Client: The surface I'm asking about belongs to a bacterial UspA domain-containing protein. The binder, a nanobody, covers a patch built from two helical stretches and the loops beside them, with basic, acidic and greasy side chains close together. Here are the two chains, each numbered sequentially from its first residue.
Target: MIPNIKSILYVSDIEDGSRPAFRMAVSLAKQYDASVTFLHVIVPMPDSVKVALQNTLSVETYAKMQSDGVSKLKEIIGERIDAFCSSELGNLEWAPKFETLIAQGAIHHEIIEAAARQGADMIVMGTRTHSATKQFFMGSTANKVMRYCDVPVLVVPLS
Starting nanobody: QVQLQESGGGLVQAGGSLRLSCAVSGSNFKILFLDWYRQAPGKQRELVASLLSSGRTKYADSVKGRFTITRDNAKNTVYLQMNSLKPEDTAVYYCHADVLLGDLGDESADYWGQGTQVTVSS

Here is the predicted structure of the unmutated complex.
């Protein structure tokens, strides 16, 4: 059966140099007349940092800081993604239907879960040889995604 | 560190059933995926079944409807119930876990058991 691609999950670490992967996702969306979901995954705080804060702060203060901090970070990232998409798509004759999804957790796990929940027909993501966050370093995330997903994964070299 | 120990393999006649168990032990980890792989002589290791932390499951086409992966969270044990076994299911079955280690932040690690032999006679 020939696949029918109508929903593309684009995954970005939102670091500099991610445009080639984004533009590939847009190009494929144009070809298939597909929607794009822009996913970013917020990396959780390491346990050593959590323990240090828990030992310093009250339970109530720590819980509020976590809740408020995640909500504010999602808002800031959402605004950054919206600005980026507007800049890249504003002059195009055609642009795909876009939505933004911000998840928190282990990167490959959240990608796989998002692909299932969104009914994605394929995933587009980048790889890097150097990354401050290590999110896409040497294709490690993509390798784990491909192990578990049921859909094609297009991996775009970035740096 | 995380350790995986499989059990429940053995010899069974075609059409029969076996239940494999994999006990996961260790400290300071969160399990993201629990999987069963198998490797028949002269073949590459292949994914048989996966269980995500969300409860979502995935099966190889060759075992759909016959095999069921489940987990006992209280015991940190994953099971593979294998029904309607065929000679083609003969292989060493490996338990695999993809885990998040608390000291490494968002990095995950792969752990494998030593395998348990399943032999299905015709």

Consultant: On the target, the patch includes H108, H109, I112, E113 and A116 on one helix, K144, R147 and Y148 on another, and loop residues such as V43, P44 and D150. All of this is computed: no laboratory measurement informs the structures or the binding effects. The starting design is the first parent, and each step is compared with the current parent.

Client: The first step pairs D106Y and D110F, both in CDR3. In the parent, D106 packs against target V43 and D110 forms a salt bridge with target R147. Does this pair make the nanobody a better binder, by prediction?

Consultant: No, it's predicted to be no different, so the parent stays. Y106 now reaches V43, P44 and Q135, while F110 lies against K144, R147 and Y148. Perhaps the added aromatic contact roughly offsets the lost salt bridge.

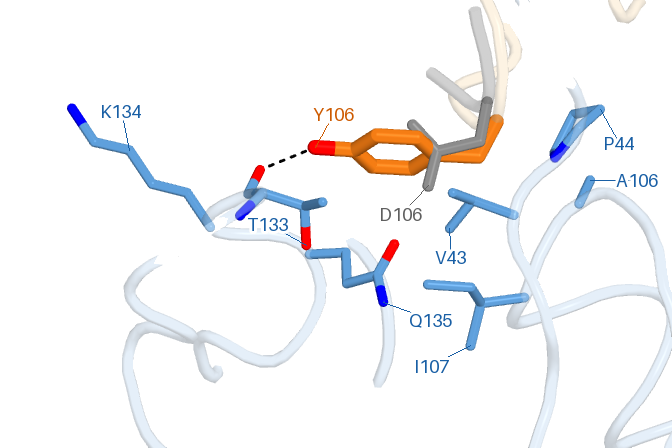
D106Y, with the old side chain gray, the new one orange and target residues including V43, P44 and Q135 blue. Only one of the repeated predictions is pictured each time, with dashes for its possible hydrogen bonds; only those that persist from model to model count as bonds in the text.

Client: Next, F33V in CDR1 with K58W in CDR2. F33 packs on target H108, H109, I112 and Y148. K58 pairs with D150 and hydrogen-bonds to the backbone of Y148. Is the target bound better with these two, according to the model?

Consultant: No, much worse by prediction, and the parent stays. The model can't settle on a reliable placement, so there are no new contacts to read. A likely factor is that valine is smaller than phenylalanine and not aromatic, but K58W changed too.

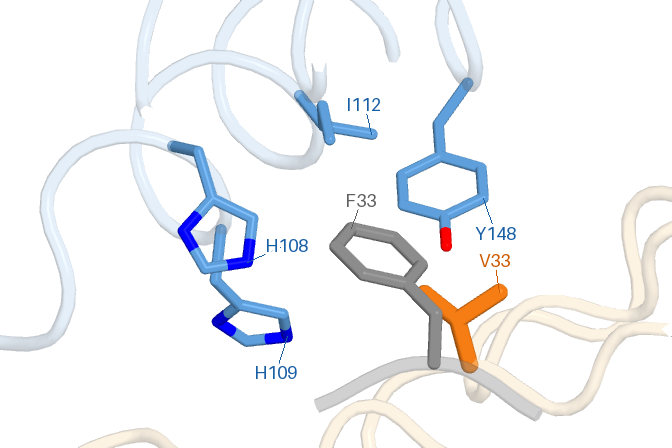
F33V, shown with target residues H108, H109, I112 and Y148.

Client: Then G105S and D110K, both in CDR3. G105 only grazes target P46, and D110 holds its salt bridge to R147. Do the predictions push affinity up or down?

Consultant: Down, by a large margin, and the parent stays. Again the pose is too uncertain to interpret. D110K puts a positive charge where the parent has a negative one facing R147, so repulsion is a reasonable suspicion.

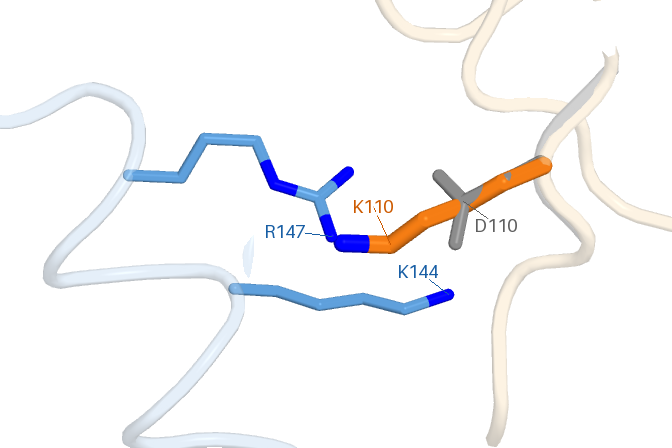
D110K laid onto the earlier design's pose, near target residues K144 and R147.

Client: The next step is F33L with D35N, both in CDR1. F33 makes the four contacts I listed, and D35 hydrogen-bonds to and packs on target Y148. Is the predicted effect on affinity positive, negative or null?

Consultant: Negative, so the parent stays. L33 keeps only Y148, whereas N35 retains both of D35's interactions. R56 also switches its salt bridge from E113 to D150, and D110 loses R147. The smaller, non-aromatic leucine may cover the helix less well.

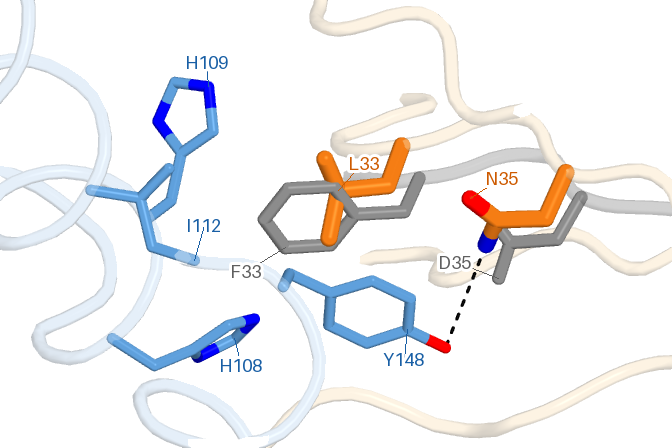
F33L and D35N, beside target residues H108, H109, I112 and Y148.

Client: Now R56Y and K58S, both in CDR2. R56 pairs with target E113 and packs on A116, while K58 pairs with D150 and bonds to Y148's backbone. Would this be a better binder in the model's view?

Consultant: No, a worse one is predicted, and the parent stays. The placement isn't dependable enough to give new contacts. Both substitutions remove a positive charge that faces an acidic target residue, which probably matters, though the pair can't be split.

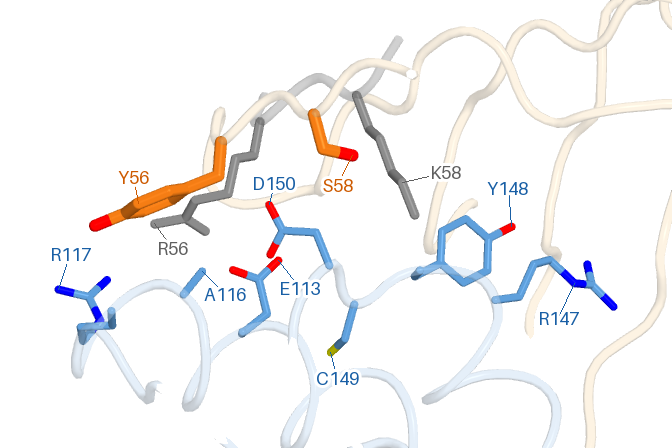
R56Y and K58S, with target residues including E113, A116 and D150.

Client: The next pair is L32Y in CDR1 and G102L in CDR3. L32 packs on target H109, and G102 shares a backbone-to-backbone hydrogen bond with D47. Does the nanobody bind better with them, as predicted?

Consultant: No, worse by prediction, so the parent stays. Y32 gains A106 while keeping H109, and L102 keeps its backbone bond and packs on D47. The backbone bond from S108 to K144 disappears, but the contacts as a whole don't account for the drop.

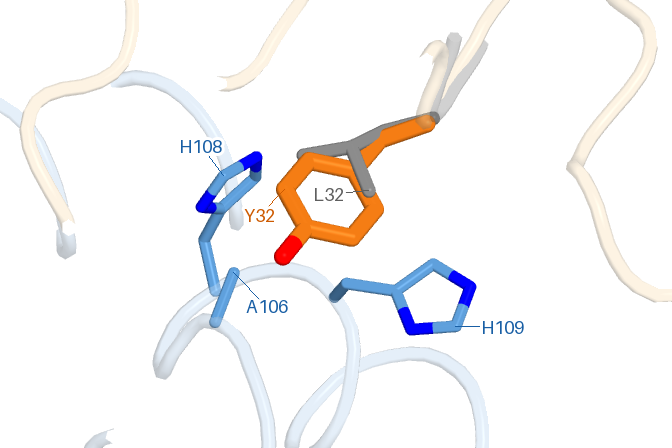
L32Y, near target residues A106, H108 and H109.

Client: Then R56E in CDR2 with S108T in CDR3. R56 has its salt bridge to E113 and its packing on A116. S108 hydrogen-bonds to K144 through both backbone and side chain. Which way does predicted affinity go?

Consultant: Down, and the parent stays. E56 makes only faint contact with A116; T108 packs on H108 and still bonds to K144. Reversing the charge opposite E113 is a plausible cause, although S108T came along with it.

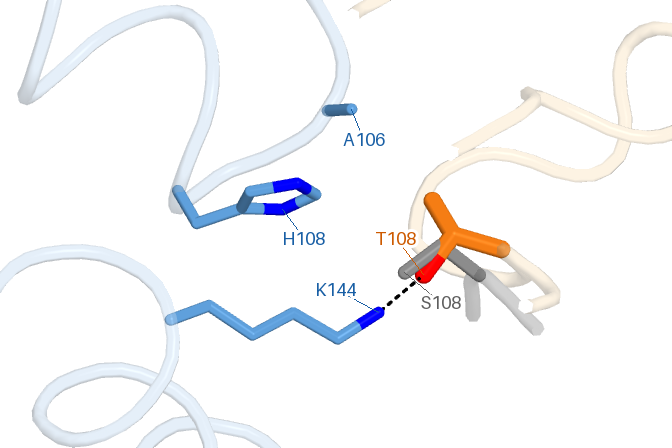
S108T, with target residues A106, H108 and K144.

Client: S108T returns, this time with D106E in CDR3. D106 packs on target V43, and S108 makes its two kinds of hydrogen bond to K144. Is the predicted effect positive, negative or null?

Consultant: Null, so the parent stays. E106 forms a salt bridge with K50 and packs on P44, but sits close to the like-charged D47. T108 packs on H108 without bonding to K144. The new salt bridge may be offset by that nearby negative charge and the lost hydrogen bonds.

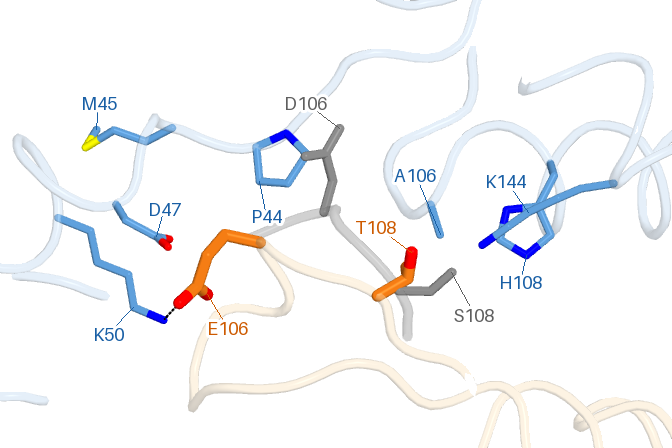
D106E and S108T, with the old binder laid onto the new pose, near target residues including D47, K50, H108 and K144.

Client: In CDR2, the next step is L52F and S54Q. L52 lightly touches target I112 and E113, and S54 hydrogen-bonds to E113. Is the result predicted to be a better binder?

Consultant: Yes, it is, and this design becomes the parent. F52 packs on I112, E113 and Y148, while Q54 has no lasting contact. The larger aromatic ring probably covers more of the greasy surface, but S54Q's share can't be separated out.

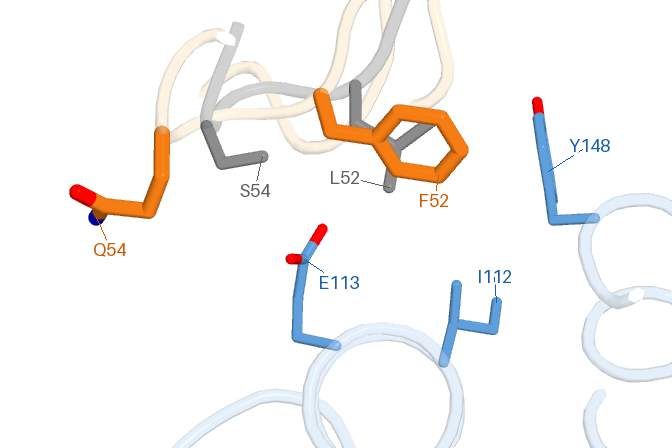
L52F and S54Q, facing target residues I112, E113 and Y148.

Client: From that new parent, D98W and S108M change CDR3. D98 hydrogen-bonds to target H108 and forms a salt bridge with K144, to which S108 also hydrogen-bonds. Does the model expect better binding?

Consultant: No, far worse, and the parent stays. No trustworthy placement emerges. Together the two substitutions replace a charged and a polar side chain beside K144 with greasy ones, which likely suits that lysine poorly.

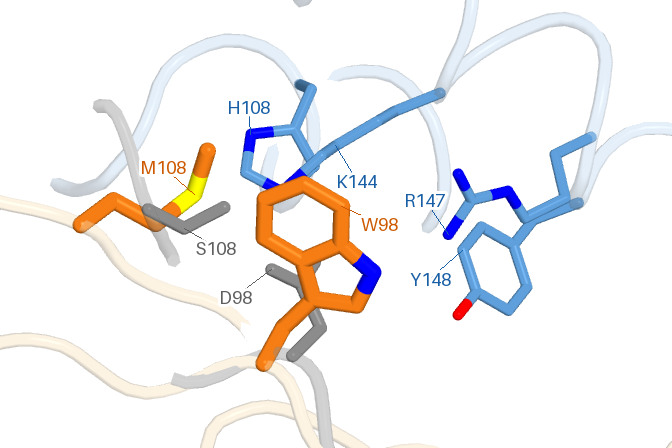
D98W and S108M laid onto the earlier design's pose, by target residues H108, K144, R147 and Y148.

Client: Next, L100Q with G102L, both in CDR3. L100 has no stable target contact, and G102 keeps its backbone pairing with D47. Is predicted affinity pushed up or down?

Consultant: Up, and both substitutions carry forward into the new parent. Q100 just brushes P44 and A106, and L102 preserves the backbone bond to D47. K58 loses its bond to Y148's backbone, so the contacts don't explain the gain. Nor can it be assigned to either substitution.

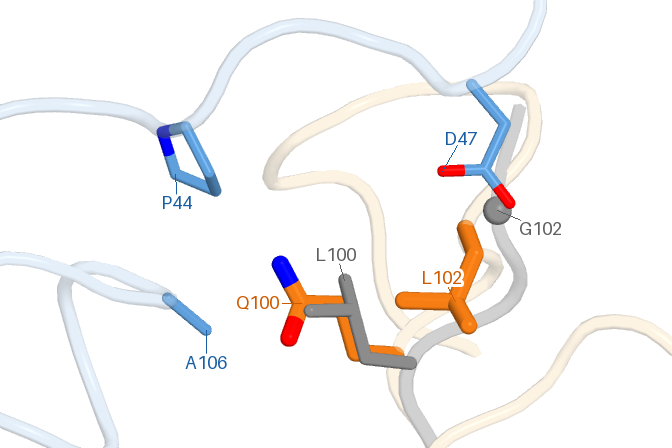
G102L and L100Q, near target residues P44, D47 and A106.

Client: Now D35A in CDR1 and D98F in CDR3. D35 bonds to and packs on target Y148; D98 bonds to H108, and packs on and pairs with K144. Positive, negative or null, by prediction?

Consultant: Strongly negative, so the parent stays. The model offers no firm pose. Both substitutions erase a negative charge and its polar interactions, the probable weakness here, though their effects remain tangled.

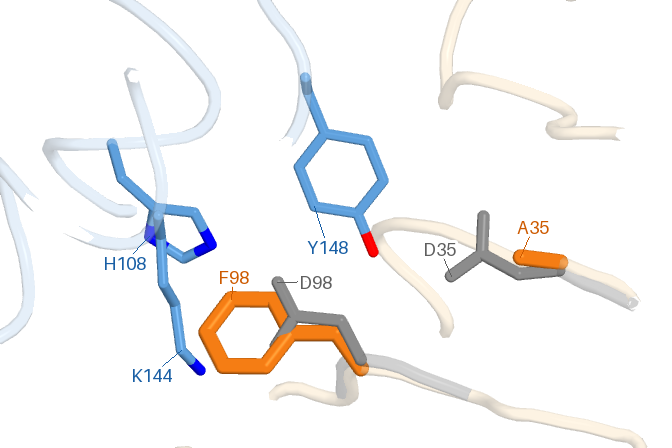
D98F and D35A laid onto the earlier design's pose, beside target residues H108, K144 and Y148.

Client: The next pair is S53D in CDR2 and D106G in CDR3. S53 hydrogen-bonds to target H109, and D106 packs on V43. Does the prediction favor this as a better binder?

Consultant: Yes, and it becomes the parent. D53 keeps the H109 bond, packs on E113 and adds a backbone hydrogen bond to it, despite the like charges. G106 only skims V43, P44 and A106. The extra contacts at D53 may help, but D106G could contribute too.

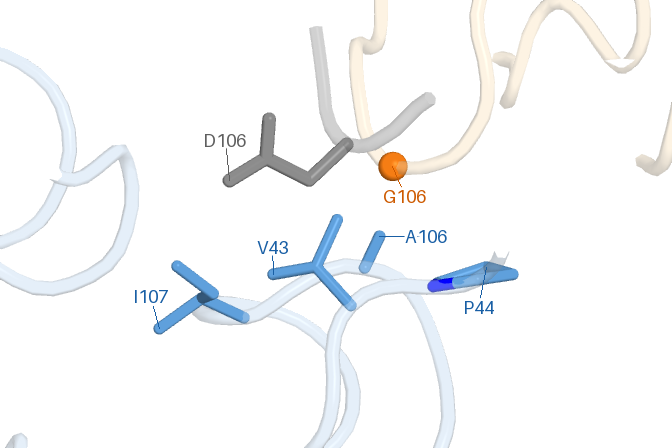
D106G, near target residues V43, P44, A106 and I107.

Client: From this parent, F33L in CDR1 goes with S108N in CDR3. F33 now packs on target H109, I112 and Y148, and S108 hydrogen-bonds to K144. Is binding predicted to improve?

Consultant: No, it's much worse, and the parent stays. L33 retains only Y148, and N108 packs on H108 without the K144 bond. D53 also loses its E113 contacts, and D110 its salt bridge to R147. Leucine's smaller, non-aromatic side chain again looks like a poor substitute, with S108N as a possible accomplice.

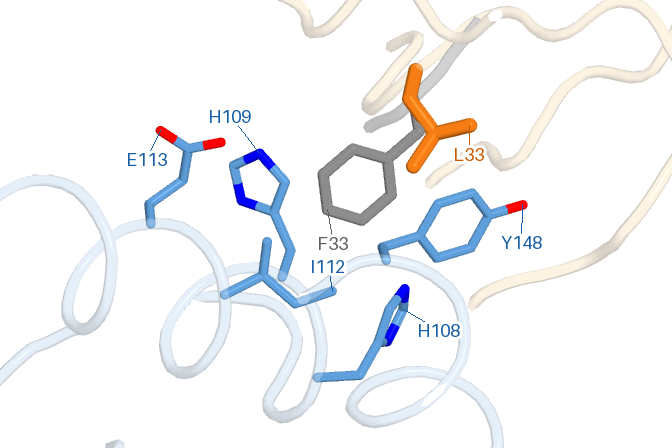
F33L, with target residues including H109, I112 and Y148.

Client: Then D98N and G106I, both in CDR3. D98 bonds to target H108 and pairs with K144, while G106 makes only slight contact with V43, P44 and A106. Up or down, in the model?

Consultant: Down, and steeply; the parent stays. N98 keeps the H108 hydrogen bond but has no charge to pair with K144, a likely loss. I106 finds no stable contact, and F33 shifts from H109 and I112 to H108.

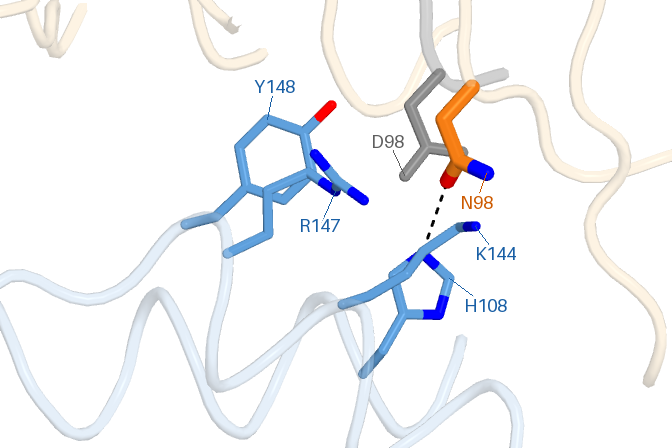
D98N, beside target residues H108, K144, R147 and Y148.

Client: The next step is F33R in CDR1 with F52T in CDR2. F33 packs on target H109, I112 and Y148, and F52 packs on I112 and Y148. What is the predicted effect on affinity?

Consultant: Negative, so the parent stays. R33 bonds to and packs on Y148, and T52 does the same with E113. Neither reaches I112, so swapping two aromatic rings for polar side chains probably sacrifices greasy contact. D35 also loses Y148.

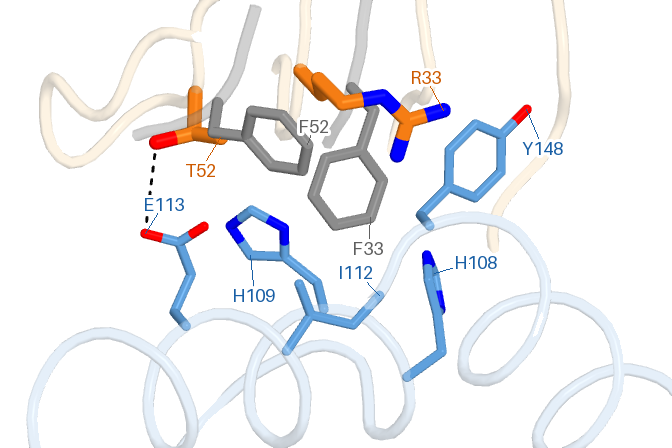
F33R and F52T, near target residues including H109, I112, E113 and Y148.

Client: Now D35L in CDR1 and Q100Y in CDR3. D35 hydrogen-bonds to and packs on target Y148, and Q100 lightly touches P44 and A106. Is a better binder predicted?

Consultant: No, a worse one, and the parent stays. L35 still packs on Y148 but can't hydrogen-bond through its side chain, a plausible cost. Y100 packs more fully on P44 and A106, evidently without making up the difference.

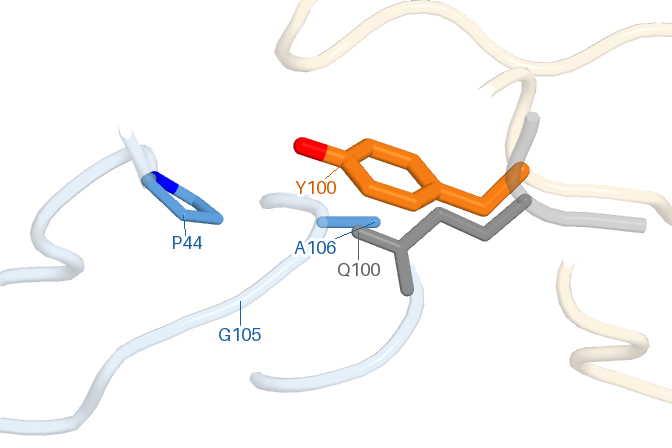
Q100Y, with target residues P44, G105 and A106.

Client: Finally for CDR3, D98E comes with L104D. D98 bonds to target H108 and pairs with K144; L104 just touches P46. Does the model predict better binding?

Consultant: No, far worse, and the parent stays. E98 keeps both interactions and even packs on H108 and K144, while D104 has no lasting contact. The listed contacts don't explain so large a fall.

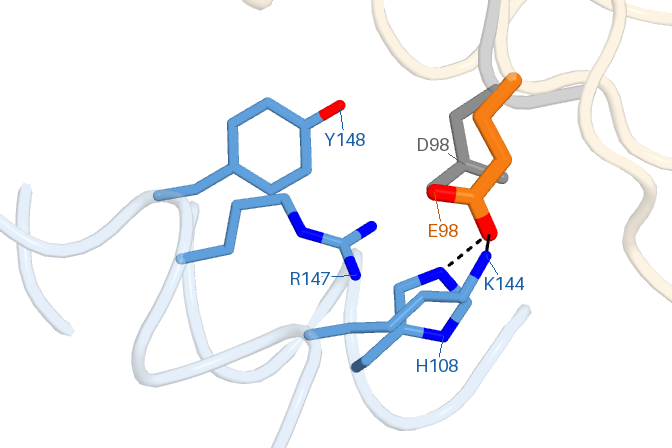
D98E, near target residues H108, K144, R147 and Y148.

Client: Which design stands as the overall best?

Consultant: The parent from the S53D and D106G step. It carries L52F, S53D, S54Q, L100Q, G102L and D106G, and is predicted to be far better than the start, with moderate confidence in its interface.
Final nanobody: QVQLQESGGGLVQAGGSLRLSCAVSGSNFKILFLDWYRQAPGKQRELVASLFDQGRTKYADSVKGRFTITRDNAKNTVYLQMNSLKPEDTAVYYCHADVQLLDLGGESADYWGQGTQVTVSS

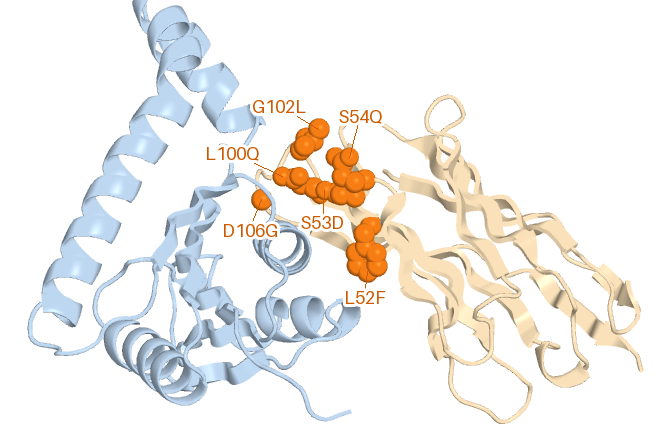
The whole final complex, target pale blue and binder pale orange, with side chains that differ from the start as orange spheres.

Client: So what does this target want from a binder?

Consultant: The predictions favor an aromatic center, ringed by matched charges. F33 and F52 cover I112 and Y148; valine, leucine and arginine at 33 all appear in losing pairs, as does threonine at 52. D35 is best kept for Y148, since asparagine, alanine and leucine there also accompany losses.

At 98, aspartate facing H108 and K144 looks hardest to replace: tryptophan, phenylalanine, asparagine and even glutamate all coincide with large drops. Positive charge at R56, opposite E113, seems worth keeping, and perhaps at K58 near D150. D53 appears useful beside H109 and E113, though it arrived with D106G.

Elsewhere there's more room. Position 106 accepts tyrosine or glutamate without predicted change, and glycine within an improving pair, but isoleucine appears in a losing one. At 110, phenylalanine is tolerated in one pair, while lysine facing R147 is best avoided. S108 is a sensible default, with threonine neutral in one pair and worse in another. G102L appears in both a losing and a winning pair, so its own value is unsettled. Every substitution was tested in a pair, so these remain leanings, not isolated effects.